# Replacements in an antibody Fv against an actinomycete lyase family enzyme

The starting design is an antibody Fv that sits across strands, a helix and a loop of its target, a catechol 2,3-dioxygenase-like lactoylglutathione lyase family enzyme from Actinomycetes. All structures and binding effects here are computed predictions, and none has been measured.

Target: MFITGVRHLKIWVTDLGRSRAFYEKVFRLEHSISFADDDGVVRGMSFRIPGVAFELAIRENPELAKAMHDADPFALATTREGLEQWVEHLDRLDIWHPPIVRASRGWACGFRDPDGIQIRLYAYDEEVAGETGDHVVSGGAPKKWMGS

Starting design: VH: QVQLQQSDAELVKPGASVKISCKASGYTSTNFEMHWVKQKPEQGLEWIGYIELGYGQKKYNEKFKGKATLTADKSSSTAYMQLNSLTSEDSAVYFCKMNSDGYWGQGTTLTVSS VL: DIVMTQSQKFMSTSLGNRVSVTCKASQNIKSFLAWFQQKPGQSPKTLIYSADFRASGVPDRFTGSGSGTDFTLTINNVQSEDLAEYFCQQGLIYPFTFGGGTKLEIK

The two are predicted to dock like this:
């Protein structure tokens, strides 16, 4: 019995149309499938990201989206050069982001979607096989909550 | 490059059935919706429904329930639409279309003539 | 069903002009609107999705705008190859209905 990868990342949103526009602008997505409720109203969509093995799904659920405000639920892999390209991309889109910071295994940045869920970008330090014992704790999250 | 290749034009008699195919190529995922659209001369476009190739989920425009039956073969990336009990009102060009923002097939002309 | 209305069935213009094709939904469809171009004798081609996102390979002179019930496809610097019929389609509520089309003629 083996896990072979991530099939979908699901993000709850308050407004499907607004969030679709945001994610399509940020990631250059290709629409895959839609999910409708019993009344035939589209409430969710999934997308492919070119070159990425999993699909990104957004689902309209205002209560869950509000409850997940400020959550930092996942990190997307990139290279150190990729982080610089992402910062330039976010700047062109006028999307606020913090500076790139040193993290425990490399370098991290991120941004927020329209509902305040954090999208972490993480580049591992490819020049270091192990850690030196020095770590940077990101953000203002509670120490126990961050766990790393 | 994504391509949707539809089956050839059909000339059939009233009361018959026809099965139109739409094969997708240049696409690596089987998790997509294939939509079907009817176009009659001078009458515009009508959405018939879709089938999702991954799980086989279907949705029909109520106007076409009983007229159209959607199926798919995931191994060949081919969607099918069967039209039953044909009348002259079914004479049209039928398009397949991948997802709402995707590509269109070349169209299949159906002529129902006695 | 949601009724999609393109009140201008026929439009005529000259090369280089700007034209606007309008589409009105009978109820709020948020930004779930696509625009298609169908040239004579051809299958439709997707121009715009999500109200204002250009499909791959579509020239910058095509822009979409609007939300809710009122939507516009704007063609800047009209070219001879823009001779076509333009359709809108809503994608929020089944069945996904189309507008009646707008035929653009180039003088």

The prefixes H: and L: mark the binder's heavy and light chains, and unprefixed residues belong to the target. Numbering is sequential along each chain.

The heavy chain follows the target strand from His31 to Ser34, hydrogen bonding through H:Asn31, H:Glu33, H:Asn99 and H:Ser100. On the light chain, L:Phe32, L:Tyr49, L:Ser50 and L:Phe53 cover the helix from Leu16 to Lys25, and L:Lys30 forms a salt bridge with Glu60. CDR-L3 pairs backbone to backbone with loop residues Gly40 and Val42.

## H: asparagine 99 to glycine and L: phenylalanine 32 to leucine

Together, these replacements are expected to leave affinity about the same, so the starting design remains the current lead. H:Asn99 in CDR-H3 lies against His31 and Ser32 and hydrogen bonds to the His31 backbone, whereas glycine only grazes His31. In CDR-L1, leucine scarcely reaches Leu16, Gly17 and Met45, which the L:Phe32 ring covers. A new backbone hydrogen bond between H:Glu33 and Ser32 may offset these losses.

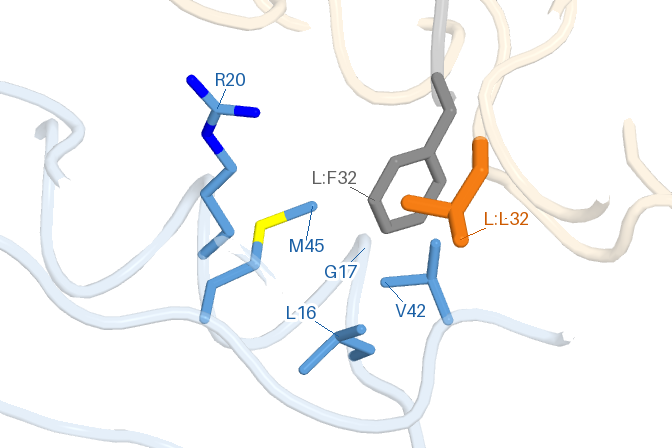
L: phenylalanine 32 (gray) to leucine (orange), with target Leu16, Gly17, Arg20, Val42 and Met45 in blue. These views use one predicted model apiece and draw its polar contacts as dashes; a bond that most other predictions lack is treated as absent in the text.

## L: tyrosine 94 to serine

Serine here is expected to reduce affinity sharply, and the variant is dropped. L:Tyr94 in CDR-L3 rests against Ala36 and Gly40 while its backbone hydrogen bonds to that of Gly40. The variant cannot be placed reliably on the target, so its contacts are unknown. A small polar side chain may be too slight to seat this loop.

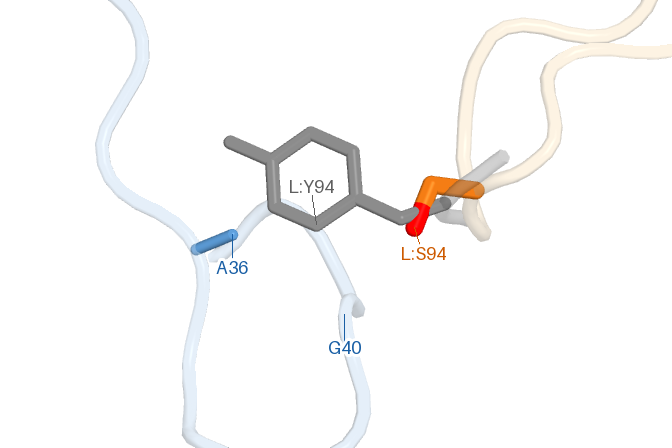
L: tyrosine 94 to serine, with target Ala36 and Gly40.

## L: tyrosine 94 to glycine

This replacement is expected to hurt, leaving the current lead in place. Glycine removes the side chain that meets Ala36 and Gly40, and again no dependable binding geometry emerges. Both serine and glycine could in principle make the backbone hydrogen bond, which suggests that side-chain bulk helps support it.

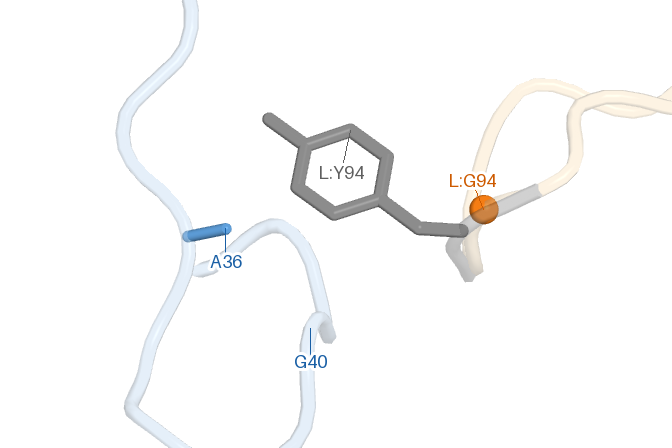
L: tyrosine 94 to glycine, with target Ala36 and Gly40.

## L: phenylalanine 53 to histidine

Little change in affinity is expected from histidine, and it is not carried forward. L:Phe53 in CDR-L2 lies over Ala21, Glu24 and Lys25. Histidine keeps contact with Ala21 and Glu24, loses Lys25 and adds a hydrogen bond to the Ala21 backbone, apparently an even trade.

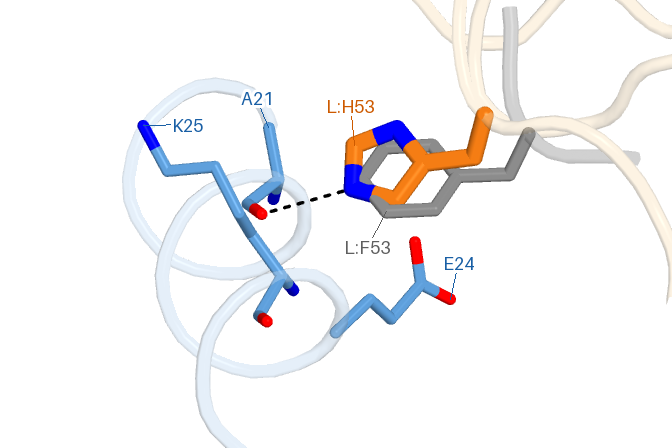
L: phenylalanine 53 to histidine, beside target Ala21, Glu24 and Lys25.

## L: leucine 92 to tyrosine and L: phenylalanine 96 to tyrosine

The two tyrosines are expected neither to help nor to hurt, so the current lead stands. L:Tyr92 meets Val41 and bonds to the Val42 backbone just as leucine does, and L:Tyr96 preserves the contact with Val42. H:Glu33 gains a backbone hydrogen bond with Ser32. The added hydroxyls seem to offer little to these nonpolar valines.

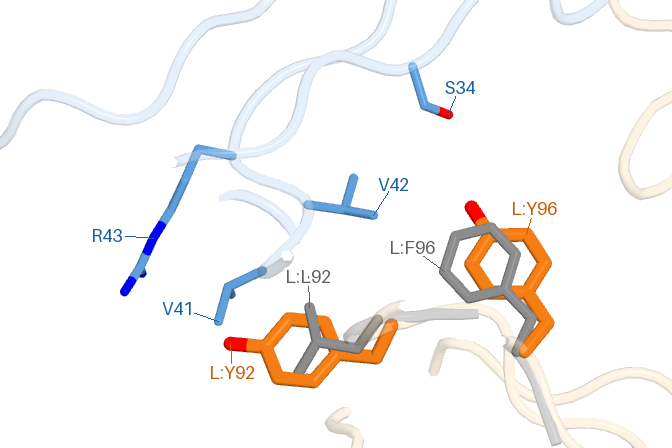
L: leucine 92 and L: phenylalanine 96, each to tyrosine, with target Ser34, Val41, Val42 and Arg43.

## L: tyrosine 49 to leucine

Leucine at this framework position is expected to reduce affinity and is set aside. L:Tyr49 leans on Glu24, while the shorter leucine loses that contact and only brushes Arg20. The ring's reach probably lets it contribute from outside the CDRs.

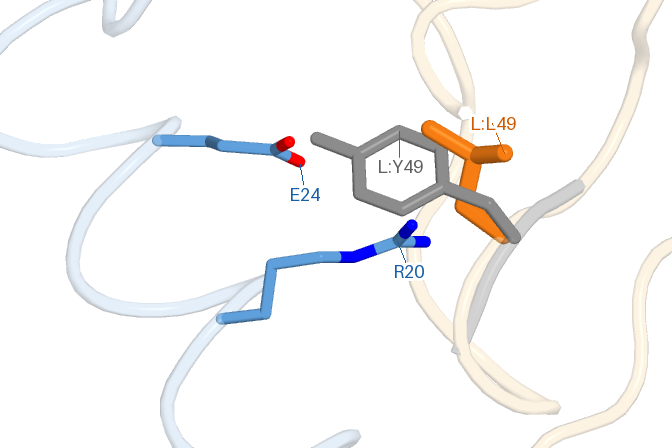
L: tyrosine 49 to leucine near target Arg20 and Glu24, with the old binder laid onto the new pose.

## H: phenylalanine 32 to valine

The valine variant is expected to bind about as well as the current lead and is not kept. H:Phe32 in CDR-H1 makes only glancing contact with Ser32, and valine is similarly marginal against Ser32 and Ile33. Elsewhere, H:Thr30 gains a hydrogen bond to Glu55, H:Asn31 meets Ile33, and H:Asp101 no longer sits near the like-charged Glu24. These shifts bring no clear predicted benefit.

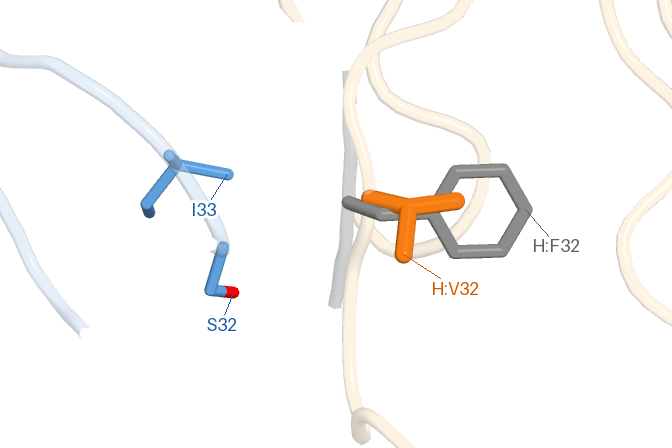
H: phenylalanine 32 to valine, with target Ser32 and Ile33.

## H: phenylalanine 32 to tyrosine

Tyrosine is expected to enhance affinity, and this variant becomes the current lead. Where phenylalanine skims Ser32, tyrosine skims Ser32 and Ile33, much as valine does. Its hydroxyl could suit the polar surroundings, but no new hydrogen bond appears, and the contacts do not explain the gain.

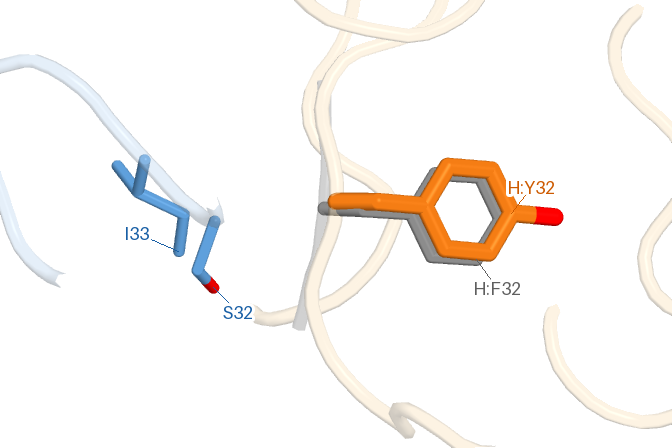
H: phenylalanine 32 to tyrosine, with target Ser32 and Ile33.

## H: serine 100 to leucine

Placing leucine in CDR-H3 is expected to hurt, so serine stays. H:Ser100 hydrogen bonds to His31, whereas leucine finds no lasting contact, although neighboring H:Asn99 gains contact with Ser32. The likely cost is giving up a polar interaction for nonpolar bulk that has no partner.

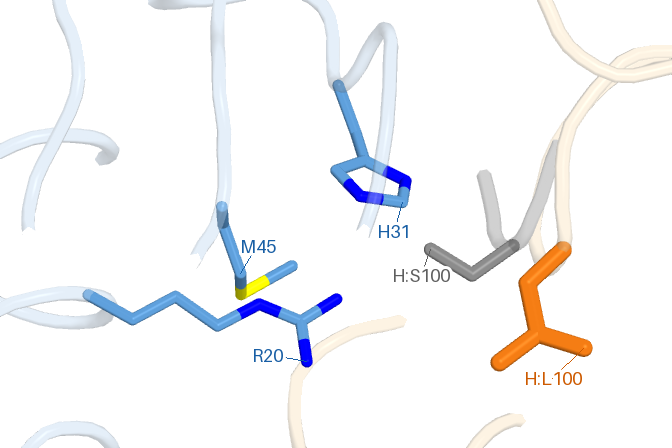
H: serine 100 to leucine, with target Arg20, His31 and Met45.

## L: serine 50 to glutamate and L: glycine 91 to proline

This pair is expected to reduce affinity greatly and is discarded. L:Ser50 hydrogen bonds to Arg20 and Glu24, and L:Gly91 lightly touches Val42. The variant's placement is too uncertain to assign contacts. Glutamate might crowd the helix or repel Glu24, and proline might distort CDR-L3, but their effects cannot be separated.

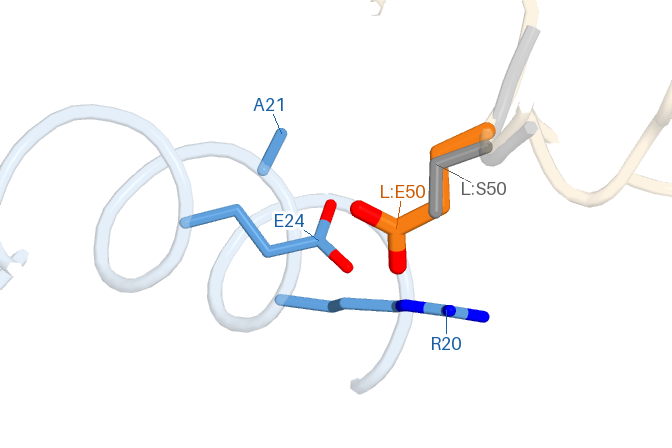
L: serine 50 to glutamate near target Arg20, Ala21 and Glu24, with the variant laid onto the earlier design's pose.

## H: serine 29 to phenylalanine and L: tyrosine 94 to leucine

Combined, these replacements are expected to help, and both join H:Tyr32 in the current lead. H:Ser29 contacts Arg48, but phenylalanine has no consistent target partner. L:Leu94 gives up Ala36 while retaining the contact and backbone hydrogen bond with Gly40. Set beside the serine and glycine variants, this suggests that the position needs bulk without requiring a ring.

Elsewhere, H:Tyr32 now hydrogen bonds to Glu30 and rests against His31, and H:Asn31 reaches Arg48. H:Asp101 is no longer close to Glu24, while H:Asn99 loses its packing against His31 and L:Phe53 leaves Ala21. A better seated CDR-H1 may account for the gain, though neither replacement can be credited alone.

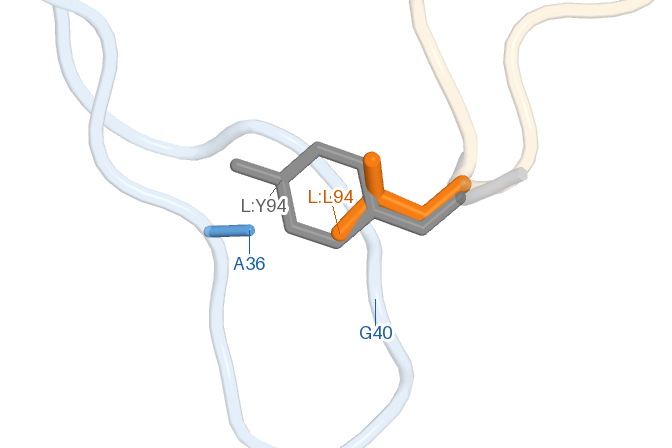
L: tyrosine 94 to leucine, with target Ala36 and Gly40.

## H: tyrosine 55 to asparagine

Asparagine is expected to reduce affinity, and the current lead is unchanged. H:Tyr55 in CDR-H2 hydrogen bonds to His8 and lies across Ile33 and Phe35. Asparagine maintains none of this, and H:Gln57 also loses its hold on Phe35 and the Ser34 backbone. A new salt bridge from H:Asp101 to Arg20 and helix contacts from L:Tyr49 and L:Phe53 apparently cannot make up for uncovering the hydrophobic patch.

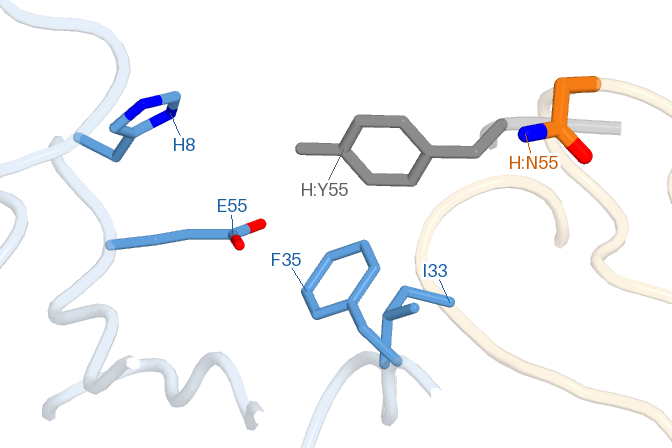
H: tyrosine 55 to asparagine, with target His8, Ile33, Phe35 and Glu55.

## H: asparagine 31 to glutamine and L: phenylalanine 32 to histidine

The variant with both replacements is expected to hurt binding and is not adopted. H:Gln31 keeps asparagine's contacts with Ser32 and Arg48 and adds a hydrogen bond to Arg48. L:Phe32 spans Leu16, Gly17, Arg20 and Met45, but histidine retains only Leu16, and L:Ser50 loses its bond to Glu24. Reduced helix coverage is a plausible cause, though the earlier pair containing L:Leu32 loses coverage without a net penalty, and neither variant isolates this position.

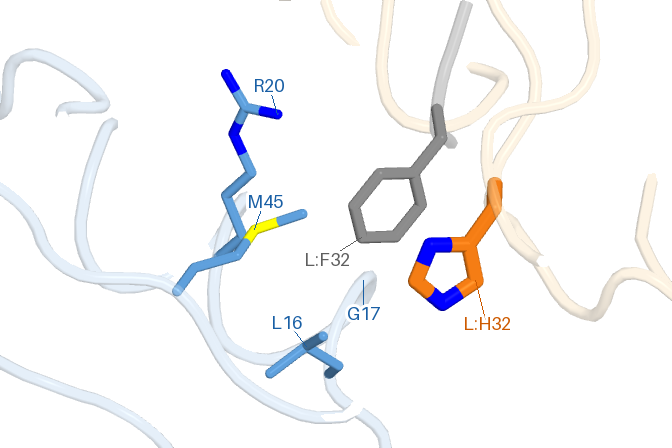
L: phenylalanine 32 to histidine, with target Leu16, Gly17, Arg20 and Met45.

## H: glutamate 52 to isoleucine

Isoleucine is expected to reduce affinity, so glutamate is retained. Both side chains contact Ile33, but in the variant H:Tyr55 loses its hydrogen bond to His8, and H:Gln57 parts from Ser34 and Phe35. Although isoleucine looks like a natural match for Ile33, its branched shape may unsettle the rest of CDR-H2.

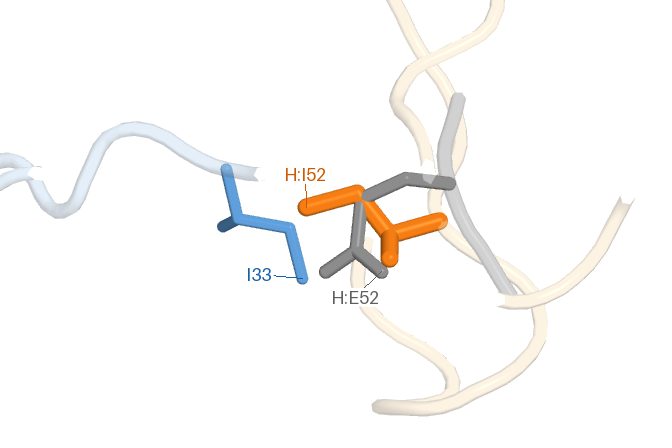
H: glutamate 52 to isoleucine, beside target Ile33.

## The resulting design and what this target favors

The best design carries H: serine 29 to phenylalanine, H: phenylalanine 32 to tyrosine and L: tyrosine 94 to leucine. Together they are expected to enhance affinity greatly over the start, with moderate confidence in the modelled interface.

Final design: VH: QVQLQQSDAELVKPGASVKISCKASGYTFTNYEMHWVKQKPEQGLEWIGYIELGYGQKKYNEKFKGKATLTADKSSSTAYMQLNSLTSEDSAVYFCKMNSDGYWGQGTTLTVSS VL: DIVMTQSQKFMSTSLGNRVSVTCKASQNIKSFLAWFQQKPGQSPKTLIYSADFRASGVPDRFTGSGSGTDFTLTINNVQSEDLAEYFCQQGLILPFTFGGGTKLEIK

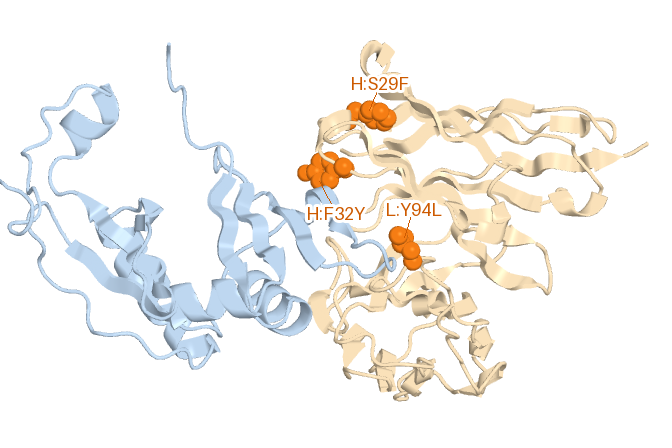
The whole final complex, with the target pale blue, the binder pale orange and side chains that differ from the start as orange spheres.

Along the target's Glu30 to Phe35 strand, the predictions favor side chains that combine packing with hydrogen bonding: H:Tyr32 at Glu30 and His31, and H:Tyr55 at Ile33, Phe35 and nearby His8. Polar H:Asn31, H:Glu33, H:Glu52, H:Gln57 and H:Asn99 complete this face.

At the helix, they favor small, polar L:Ser50 between Arg20 and Glu24, flanked by the rings of L:Phe32 and L:Phe53, with histidine tolerated in place of the latter. L:Lys30 supplies a positive charge for Asp15 and Glu60. At the Gly40 to Val42 loop, they favor backbone pairing through L:Leu92 and L:Leu94, supported by sizeable, mostly nonpolar side chains.

The predictions argue against serine or glycine in place of L:Leu94, shortening H:Tyr55 or L:Tyr49, and swapping H:Ser100 or H:Glu52 for aliphatic residues. They also disfavor L:Glu50 with L:Pro91, and H:Gln31 with L:His32, each judged only as a pair.